A methionine lies among the strand residues of the chemotaxis protein CheW, from Campylobacterota, offering a flexible, nonpolar surface with valines and acidic side chains nearby. This patch is the target site for a 126-residue nanobody. Every structure and binding outcome described here comes from a prediction model, and none has been measured.

Target sequence: MENNRDKAVSSSKITEFMTFELGAMKYAIELPKIKEILTYPDNITTLPNTSKWVKGLINSRGEVVPILDIRIKFNTGPAVYDENTSIITVITEDKRMIGIVVDLVDDVQKLDTSMLAQVAEMGSAIPPKYLKGYVRLDNNQMLVIMDIERVVDKEELQD

Starting nanobody: DVQLVESGGGLVQAGGSLRLSCAASGFTFRYYAMYWGRQAPGKGREWVSGIDPEGTDTAYASSVKGRFTISRDNAKNTLYLQMNNLKPEDTALYYCVKDSKPLGYNPGRPSGNDYWGQGTQVTVSS

Folding the sequences together gives this model.
């Protein structure tokens, strides 16, 4: 009879998420991946011969940051640029700083990531391979967890 | 409900100092950049100083740089403005301002959606 070995105790992990809107759906990204939230600027240094979702470059605190409009990439709705339009600046695991354009940034939510449900065909405009799952909130709203590393992967930028 | 309560204003002679405080409630203070604004008699609102959510990046209007120091205590949900070497032109109603977006920081460019407190009067006599 094999001896029972000590198992590592697994516990729920409360993680903070920034919530935002694309079209009619609410999404979230882990707060530690986010550097800052910017209002969409009046001017961006445009780049010639790039995909429509590559808006150009900005300078953020001395860093050159490419700006990608993920509403265009995923066709989530009209890419309107108004006072609510925001740039979520993320730092990837490979240390790239990249800004994604969203319709509106809402708030920070504390979520138990052990409660994350697997993504099925949910009617989201964003294909499941770019999603980590979803969480049902206490008010019965659905919050879709985006896999930002997949969304801004280097291969995605070669379009 | 968001509440910003400024205090520490008053009458002071030119060359003097004051420390303003802003007690914040109704939101998670550490997620938001904070600003000080002011309005002198007969003039429009003017951005004075800003501090990012973590308190590591600060910015100042040229008219106050070197004399004013912004700080925050995230454990006490309190914003501060240390004002030294005050001048008569610093006479104004001073407002605590909350950025509208979590993790936002837009120094020098306040948004119309930012939340402004009631203000505390600072009067500098010659």
């Amino acid at each position: 009879m094999e001896n029972n070995r000590d198992k590592a105790v697994s516990s729920s992990k409360i993680t903070e998420f920034m919530t935002f809107e694309l079209g009619a759906m609410k999404y979230a990204i882990e707060l530690p991946k986010i550097k800052e939230i910017l209002t969409y600027p009046d001017n961006i240094t445009t780049l010639p011969n790039t995909s429509k979702w590559v808006k150009g470059l900005i300078n953020s605190r001395g860093e050159v940051v490419p700006i990608l409009d993920i509403r265009i990439k995923f066709n989530t709705g009209p890419a309107v640029y108004d006072e609510n339009t925001s740039i979520i600046t993320v730092i990837t695991e490979d240390k790239r700083m990249i800004g994604i354009v969203v319709d509106l940034v809402d708030d920070v939510q504390k979520l138990d990531t052990s409660m994350l449900a697997q993504v099925a065909e949910m009617g989201s405009a964003i294909p499941p391979k770019y999603l980590k799952g979803y969480v049902r909130l206490d008010n019965n709203q659905m919050l879709v967890i985006m896999d930002i590393e997949r969304v801004v992967d280097k291969e995605e930028l070669q379009d | 409900d968001v509440q910003l309560v400024e205090s520490g204003g008053g009458l002071v002679q030119a060359g003097g100092s004051l420390r303003l405080s802003c007690a914040a409630s109704g939101f998670t203070f550490r997620y938001y950049a904070m600003y000080w604004g002011r309005q002198a008699p007969g003039k429009g609102r003017e951005w004075v100083s800003g501090i990012d959510p973590e308190g590591t990046d600060t910015a100042y209007a040229s008219s106050v740089k070197g004399r004013f120091t912004i700080s925050r205590d995230n454990a006490k949900n309190t914003l501060y403005l240390q004002m030294n070497n005050l001048k008569p032109e610093d006479t104004a109603l001073y407002y605590c301002v909350k950025d509208s977006k979590p993790l936002g920081y837009n120094p020098g460019r306040p948004s119309g959606n930012d939340y402004w407190g009631q203000g505390t009067q600072v009067t500098v006599s010659s």

Residues are numbered sequentially along each chain, so nanobody positions do not follow an antibody numbering scheme. In the starting model, the binder's CDR3 covers that methionine, target M18. Binder P102 rests on target M18, V105, D107 and V108, while L103 touches target M18 and L31 and makes a backbone-to-backbone hydrogen bond with target I37. Binder K101 also leans on I37. From CDR1, R30 forms a salt bridge with target E16, Y31 hydrogen-bonds to E16 and lies against E16 and V108, and Y32 hydrogen-bonds to target D107. In CDR2, D52 pairs with target R61.

All mutations are in the binder. Each round is compared with the reference, the best design so far, which is initially the starting nanobody.

Round 1 makes L103I in CDR3, and predicted affinity is lower. The leucine sits on target M18 and L31 with its backbone bonded to I37, whereas the isoleucine variant has no reliable docked arrangement. The side chains are equal in size and similarly hydrophobic, so shape is the likely issue: isoleucine branches right beside the backbone. The reference stays.

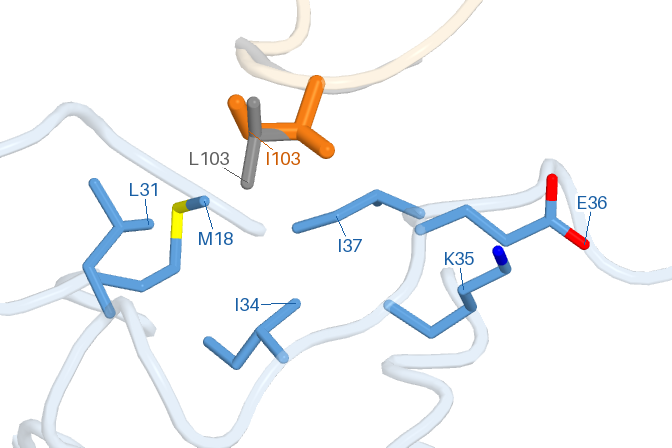
L103I near target M18, L31 and I37, with the old side chain in gray, the new one in orange and target residues in blue. Only one of the repeated predictions is pictured each time, with dashes for its possible hydrogen bonds; some don't hold up in repeat predictions, and the text doesn't count them.

Round 2 tries L103F, and computed binding goes down. The model cannot place this variant with confidence. A rigid aromatic ring may fit poorly against target M18 and L31 while the backbone stays close to I37. Hydrophobicity alone appears insufficient here, and leucine is kept.

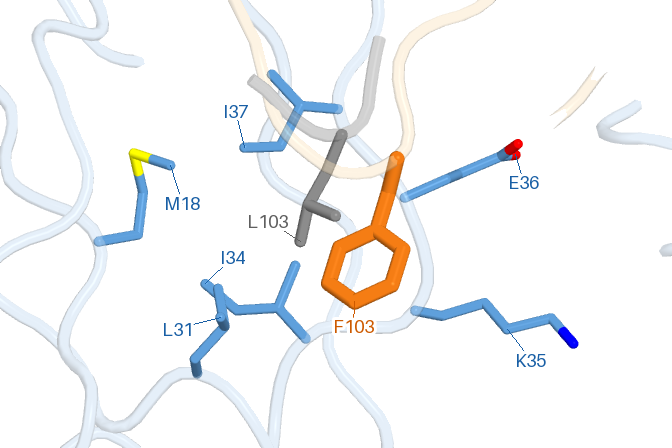
L103F with target M18, L31 and the stretch from I34 to I37.

Round 3 combines Y31L in CDR1 with P102A in CDR3. The predicted effect is negative, and no dependable pose emerges. Leucine lacks the hydroxyl that tyrosine offers target E16, and alanine lacks the ring that covers target M18, V105 and V108. Either could be responsible, and neither is carried forward.

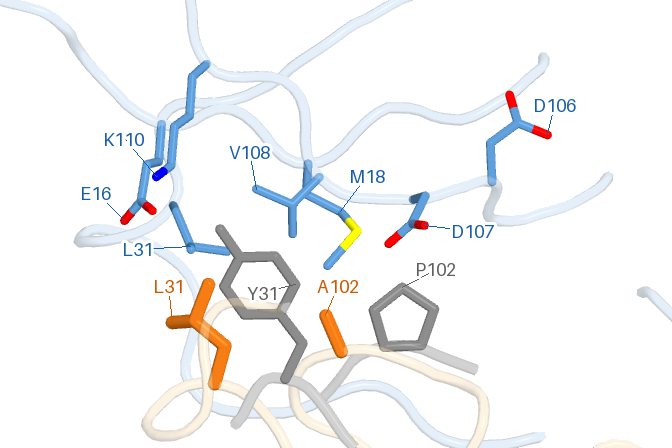
Y31L and P102A beside target E16, M18, D107 and V108.

Round 4 introduces K101R and G104S in CDR3, and predicted affinity increases. Where lysine only leans on target I37, arginine lies against T39 and hydrogen-bonds to T39, S86 and the backbone of E83. Its guanidinium group can donate in several directions, which suits this oxygen-rich corner. Position 104 only grazes I37 as either glycine or serine.

Elsewhere, binder Y105 gains contact with target E36, while P102 leaves target D107 and the salt bridge from binder D52 to target R61 disappears. The contacts point toward the arginine, but the mutations are not tested apart. Both enter the reference.

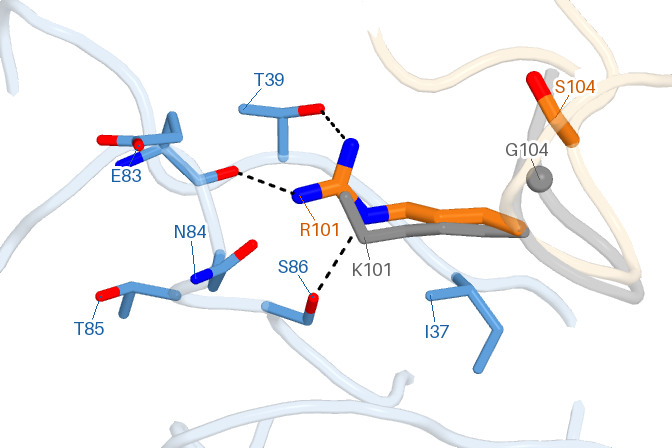
K101R and G104S with target I37, T39, E83 and S86.

Round 5 makes Y32K in CDR1, and predicted affinity is much lower. Tyrosine hydrogen-bonds to target D107, and lysine could in principle form a salt bridge there, yet the variant finds no convincing pose. A complementary charge is apparently not enough, and the mutation is dropped.

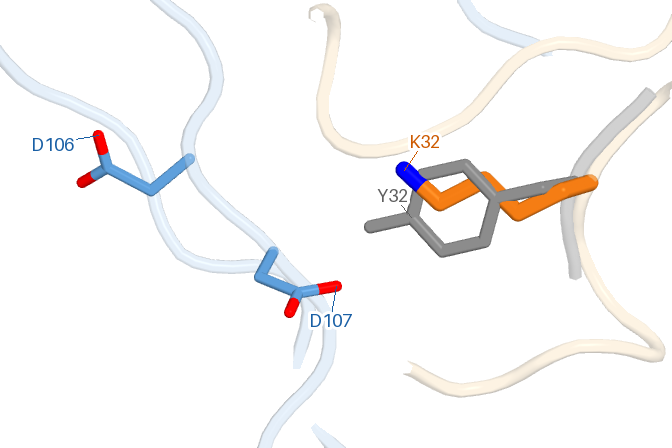
Y32K, laid onto the earlier design's pose, beside target D106 and D107.

Round 6 pairs Y32R with G112P in CDR3, and computed binding goes up. The hydrogen bond to target D107 becomes a salt bridge. Arginine, like tyrosine and unlike lysine, presents a flat group with a hydrogen-bond donor, which may be what this position needs. Residue 112 has no lasting target contact before or after, although proline could stiffen the loop, so the credit cannot be divided.

Binder T28 gains a backbone hydrogen bond to D107, and R101 adds one to the backbone of target T85. Binder Y105 loses its contacts with target E36 and R61, and binder R30 comes near the like-charged target K110. The double mutant becomes the reference.

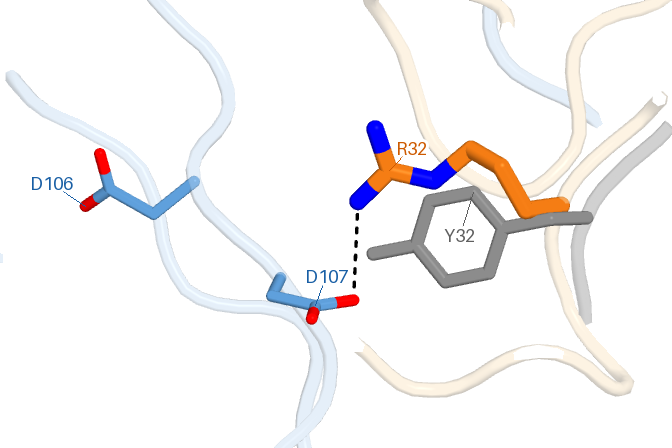
Y32R next to target D106 and D107.

Round 7 brings P102L and L103Y, and predicted affinity decreases sharply. In the reference, the proline touches target M18, V105 and D106, and the leucine touches M18 and E36 while bonding to the I37 backbone. The variant is not confidently docked. Enlarging both residues may crowd the patch, and losing proline also frees the backbone, though their separate effects are unknown. Both are discarded.

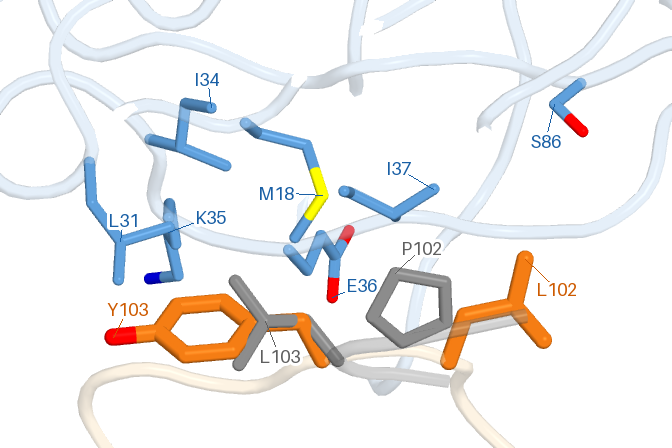
P102L and L103Y among target M18, L31, E36 and I37.

With Y31I and S104Y in round 8, the predicted effect is strongly negative. The reference's Y31 bonds to target E16 and rests on target E16, L31 and V108, and its S104 now hydrogen-bonds to the backbone of target I37. Isoleucine cannot make the first bond, and tyrosine is probably too long to reproduce the second. No trustworthy pose remains to tell these apart, and the reference is unchanged.

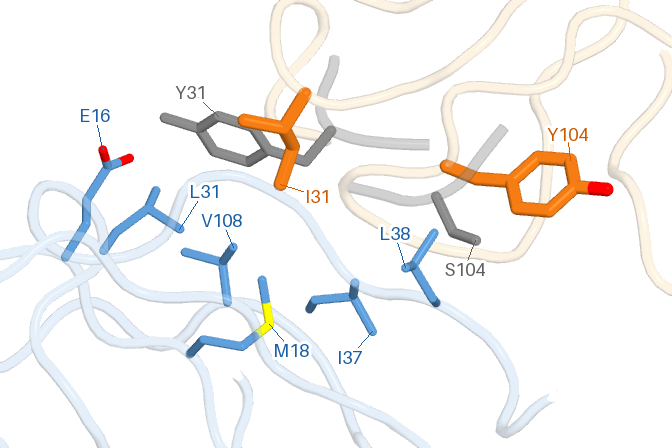
Y31I and S104Y with target E16, L31, I37 and V108.

Round 9 makes T28S in CDR1, and predicted affinity is higher. The backbone hydrogen bond to target D107 persists, while the side-chain bond moves from D107 to the backbone of V108. Without threonine's methyl group, the hydroxyl may be freer to turn toward the strand. The close approach of binder R30 to target K110 also disappears, plausibly easing repulsion. Serine joins the reference.

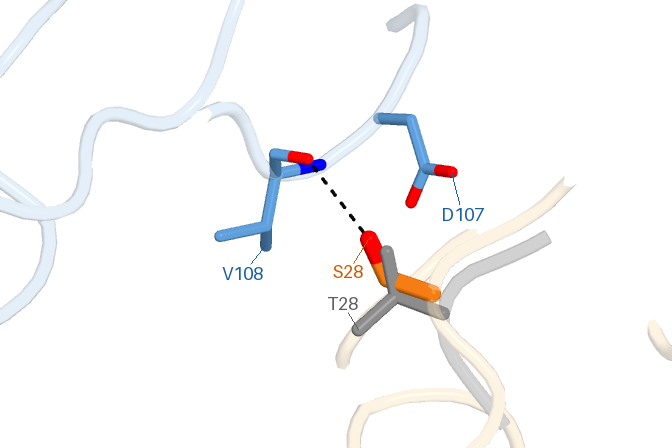
T28S beside target D107 and V108.

Round 10 tests S111G in CDR3, and computed binding is essentially unchanged. Neither residue makes steady contact with the target, consistent with a hydroxyl that contributes little to the interface. The reference keeps serine.

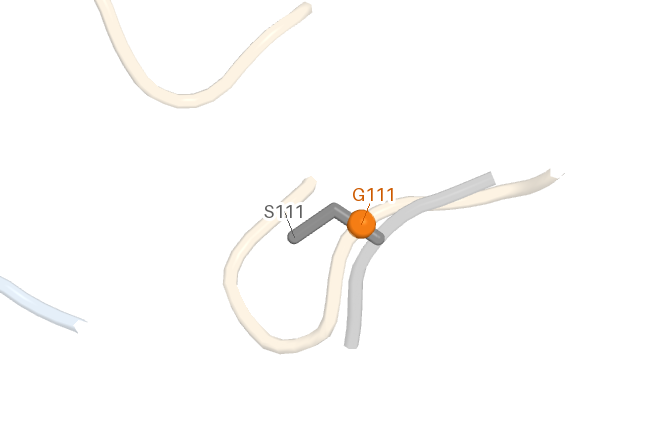
S111G, with no target residue close enough to be drawn.

In round 11, N106D and P110I are made together in CDR3, and predicted affinity decreases. Neither position touches the target consistently, before or after, so the contacts do not explain the result. An altered loop shape or an added negative charge near an acidic site is possible. Neither mutation is retained.

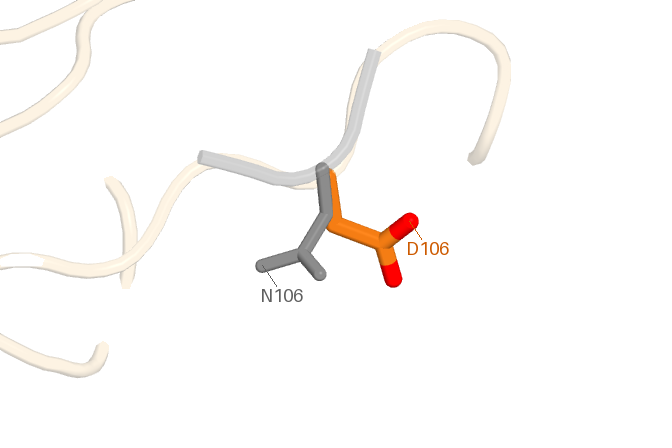
N106D, with no target residue near enough to appear.

Round 12 makes N113T in CDR3, and the predicted effect is about neutral. Asparagine hydrogen-bonds to target N84, whereas the shorter threonine rests against E83. One contact with this target loop seems to substitute for the other. Asparagine stays.

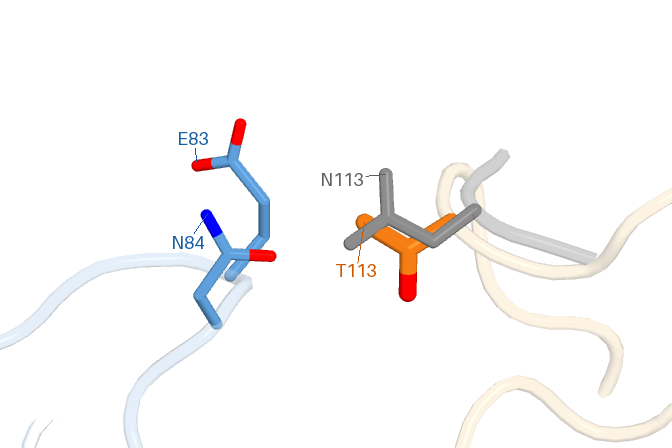
N113T near target E83 and N84.

Round 13 tries Y31F, and computed binding goes down steeply, leaving no confident placement. Phenylalanine keeps the ring that lies on target L31 and V108 and removes only the hydroxyl that bonds to E16. This is the cleanest evidence that the hydrogen bond matters, and it fits the results with leucine and isoleucine. Tyrosine remains in the reference.

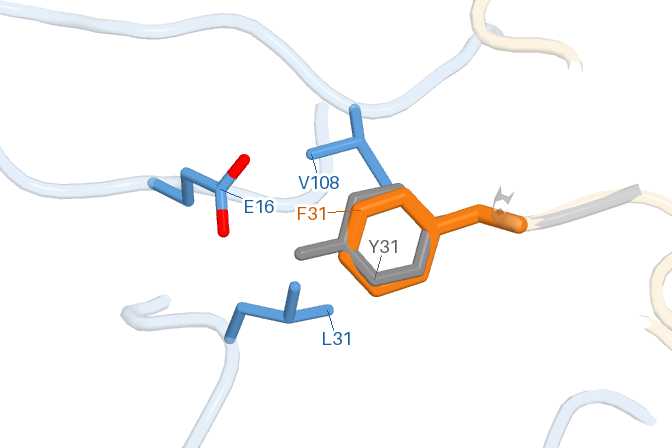
Y31F, laid onto the earlier design's pose, with target E16, L31 and V108.

Round 14 combines N106D with S111G. Predicted affinity is far lower, and the model no longer settles on a pose. Neither original residue has a steady target contact, so the cause is not visible at the interface. Because S111G alone is neutral and N106D also appears in round 11, suspicion falls on the aspartate, perhaps compounded by a more flexible loop. The pair is set aside.

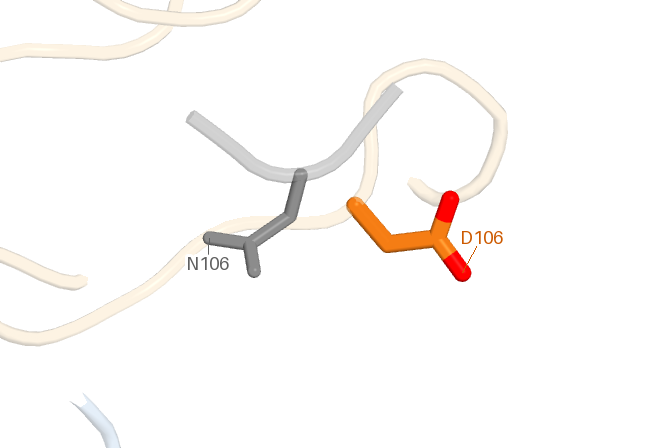
N106D, shown without target residues because none is close enough.

For Y31H with L103I, in round 15, the predicted effect is large and negative. The docking becomes uncertain. Histidine can hydrogen-bond but is shorter than tyrosine and may not reach target E16. Isoleucine, already unfavorable alone in round 1, again replaces the leucine on target M18, so histidine's share is unknown. The reference holds.

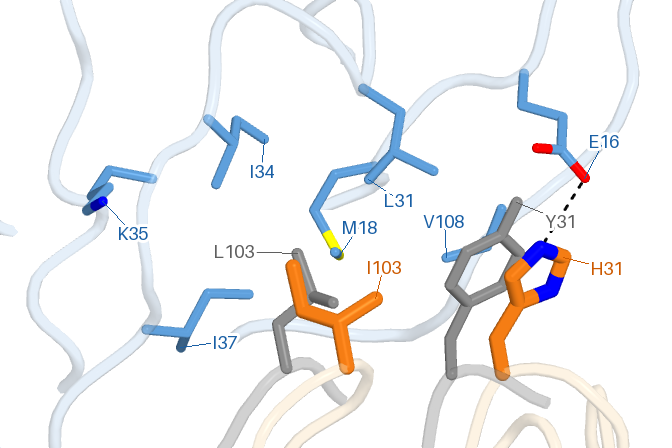
Y31H and L103I with target E16, M18, I37 and V108.

Round 16 makes S28P and R101Y, and predicted affinity decreases greatly, with no credible pose. Proline has neither the backbone NH nor the hydroxyl that serine can offer target D107 and V108. Tyrosine is unlikely to match arginine's bonds to target T39, S86 and the backbones of E83 and T85. Either loss could account for the result, and both mutations are dropped.

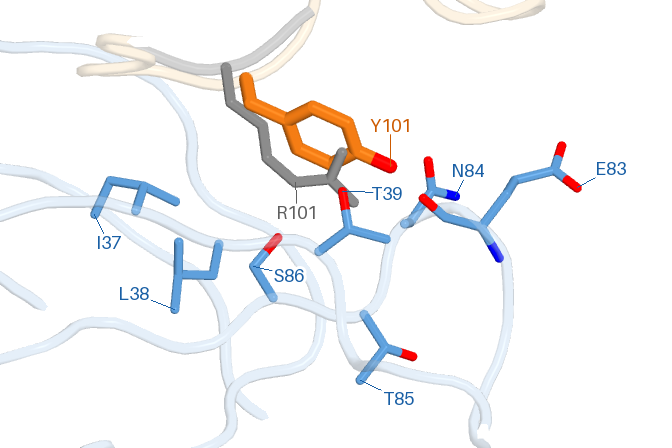
R101Y, laid onto the earlier design's pose, near target T39, E83, T85 and S86.

Round 17 pairs R101Q with S104M, and computed binding goes down by a wide margin. Of arginine's contacts, the shorter, neutral glutamine keeps only the hydrogen bond to target S86. Methionine spreads over target I37, L38 and T39 but gives up serine's bond to the I37 backbone. Binder L103 also loses its backbone bond to I37 and merely rests against it. The added nonpolar contact apparently does not repay the lost hydrogen bonds, though neither mutation is isolated. The reference stands.

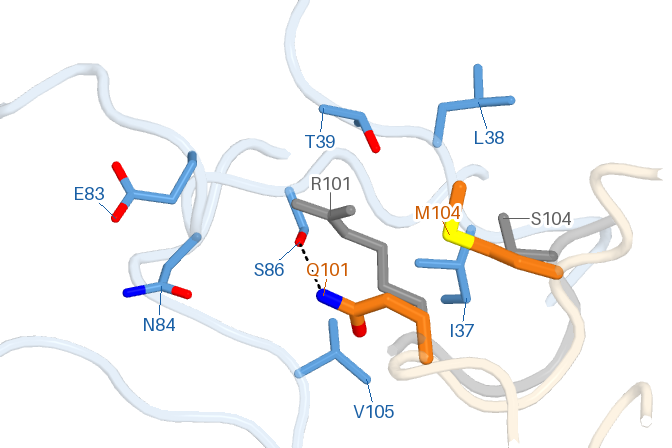
R101Q and S104M with target I37, L38, T39 and S86.

The best design overall is the one from round 9, carrying T28S, Y32R, K101R, G104S and G112P. Its predicted affinity is much higher than that of the starting nanobody, and its modelled interface is moderately confident.

Final nanobody: DVQLVESGGGLVQAGGSLRLSCAASGFSFRYRAMYWGRQAPGKGREWVSGIDPEGTDTAYASSVKGRFTISRDNAKNTLYLQMNNLKPEDTALYYCVKDSRPLSYNPGRPSPNDYWGQGTQVTVSS

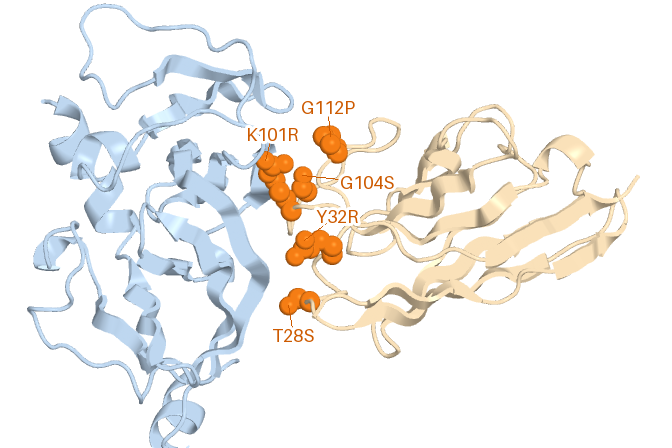
The final complex, with the target in pale blue, the binder in pale orange and side chains that differ from the start as orange spheres.

Against this face of CheW, the predictions favor a snug nonpolar center surrounded by well-placed hydrogen bonds. In CDR3, that means P102 on target M18 and V105, and L103 on M18 with its backbone paired to I37. They favor arginine at 101, reaching target T39, S86 and the E83 and T85 backbones, together with a small serine at 104 for the I37 backbone. In CDR1, they favor tyrosine at 31 with its hydroxyl on target E16, arginine at 32 opposite D107, and serine at 28 bonding to D107 and the V108 backbone. Binder positions 111 and 113 tolerate the small changes tried.

The predictions disfavor isoleucine or an aromatic ring at 103, loss of the hydroxyl at 31, and lysine at 32. On the less certain evidence of paired mutations, they also argue against replacing P102 or R101, and against proline at 28, bulk at 104 and aspartate at 106.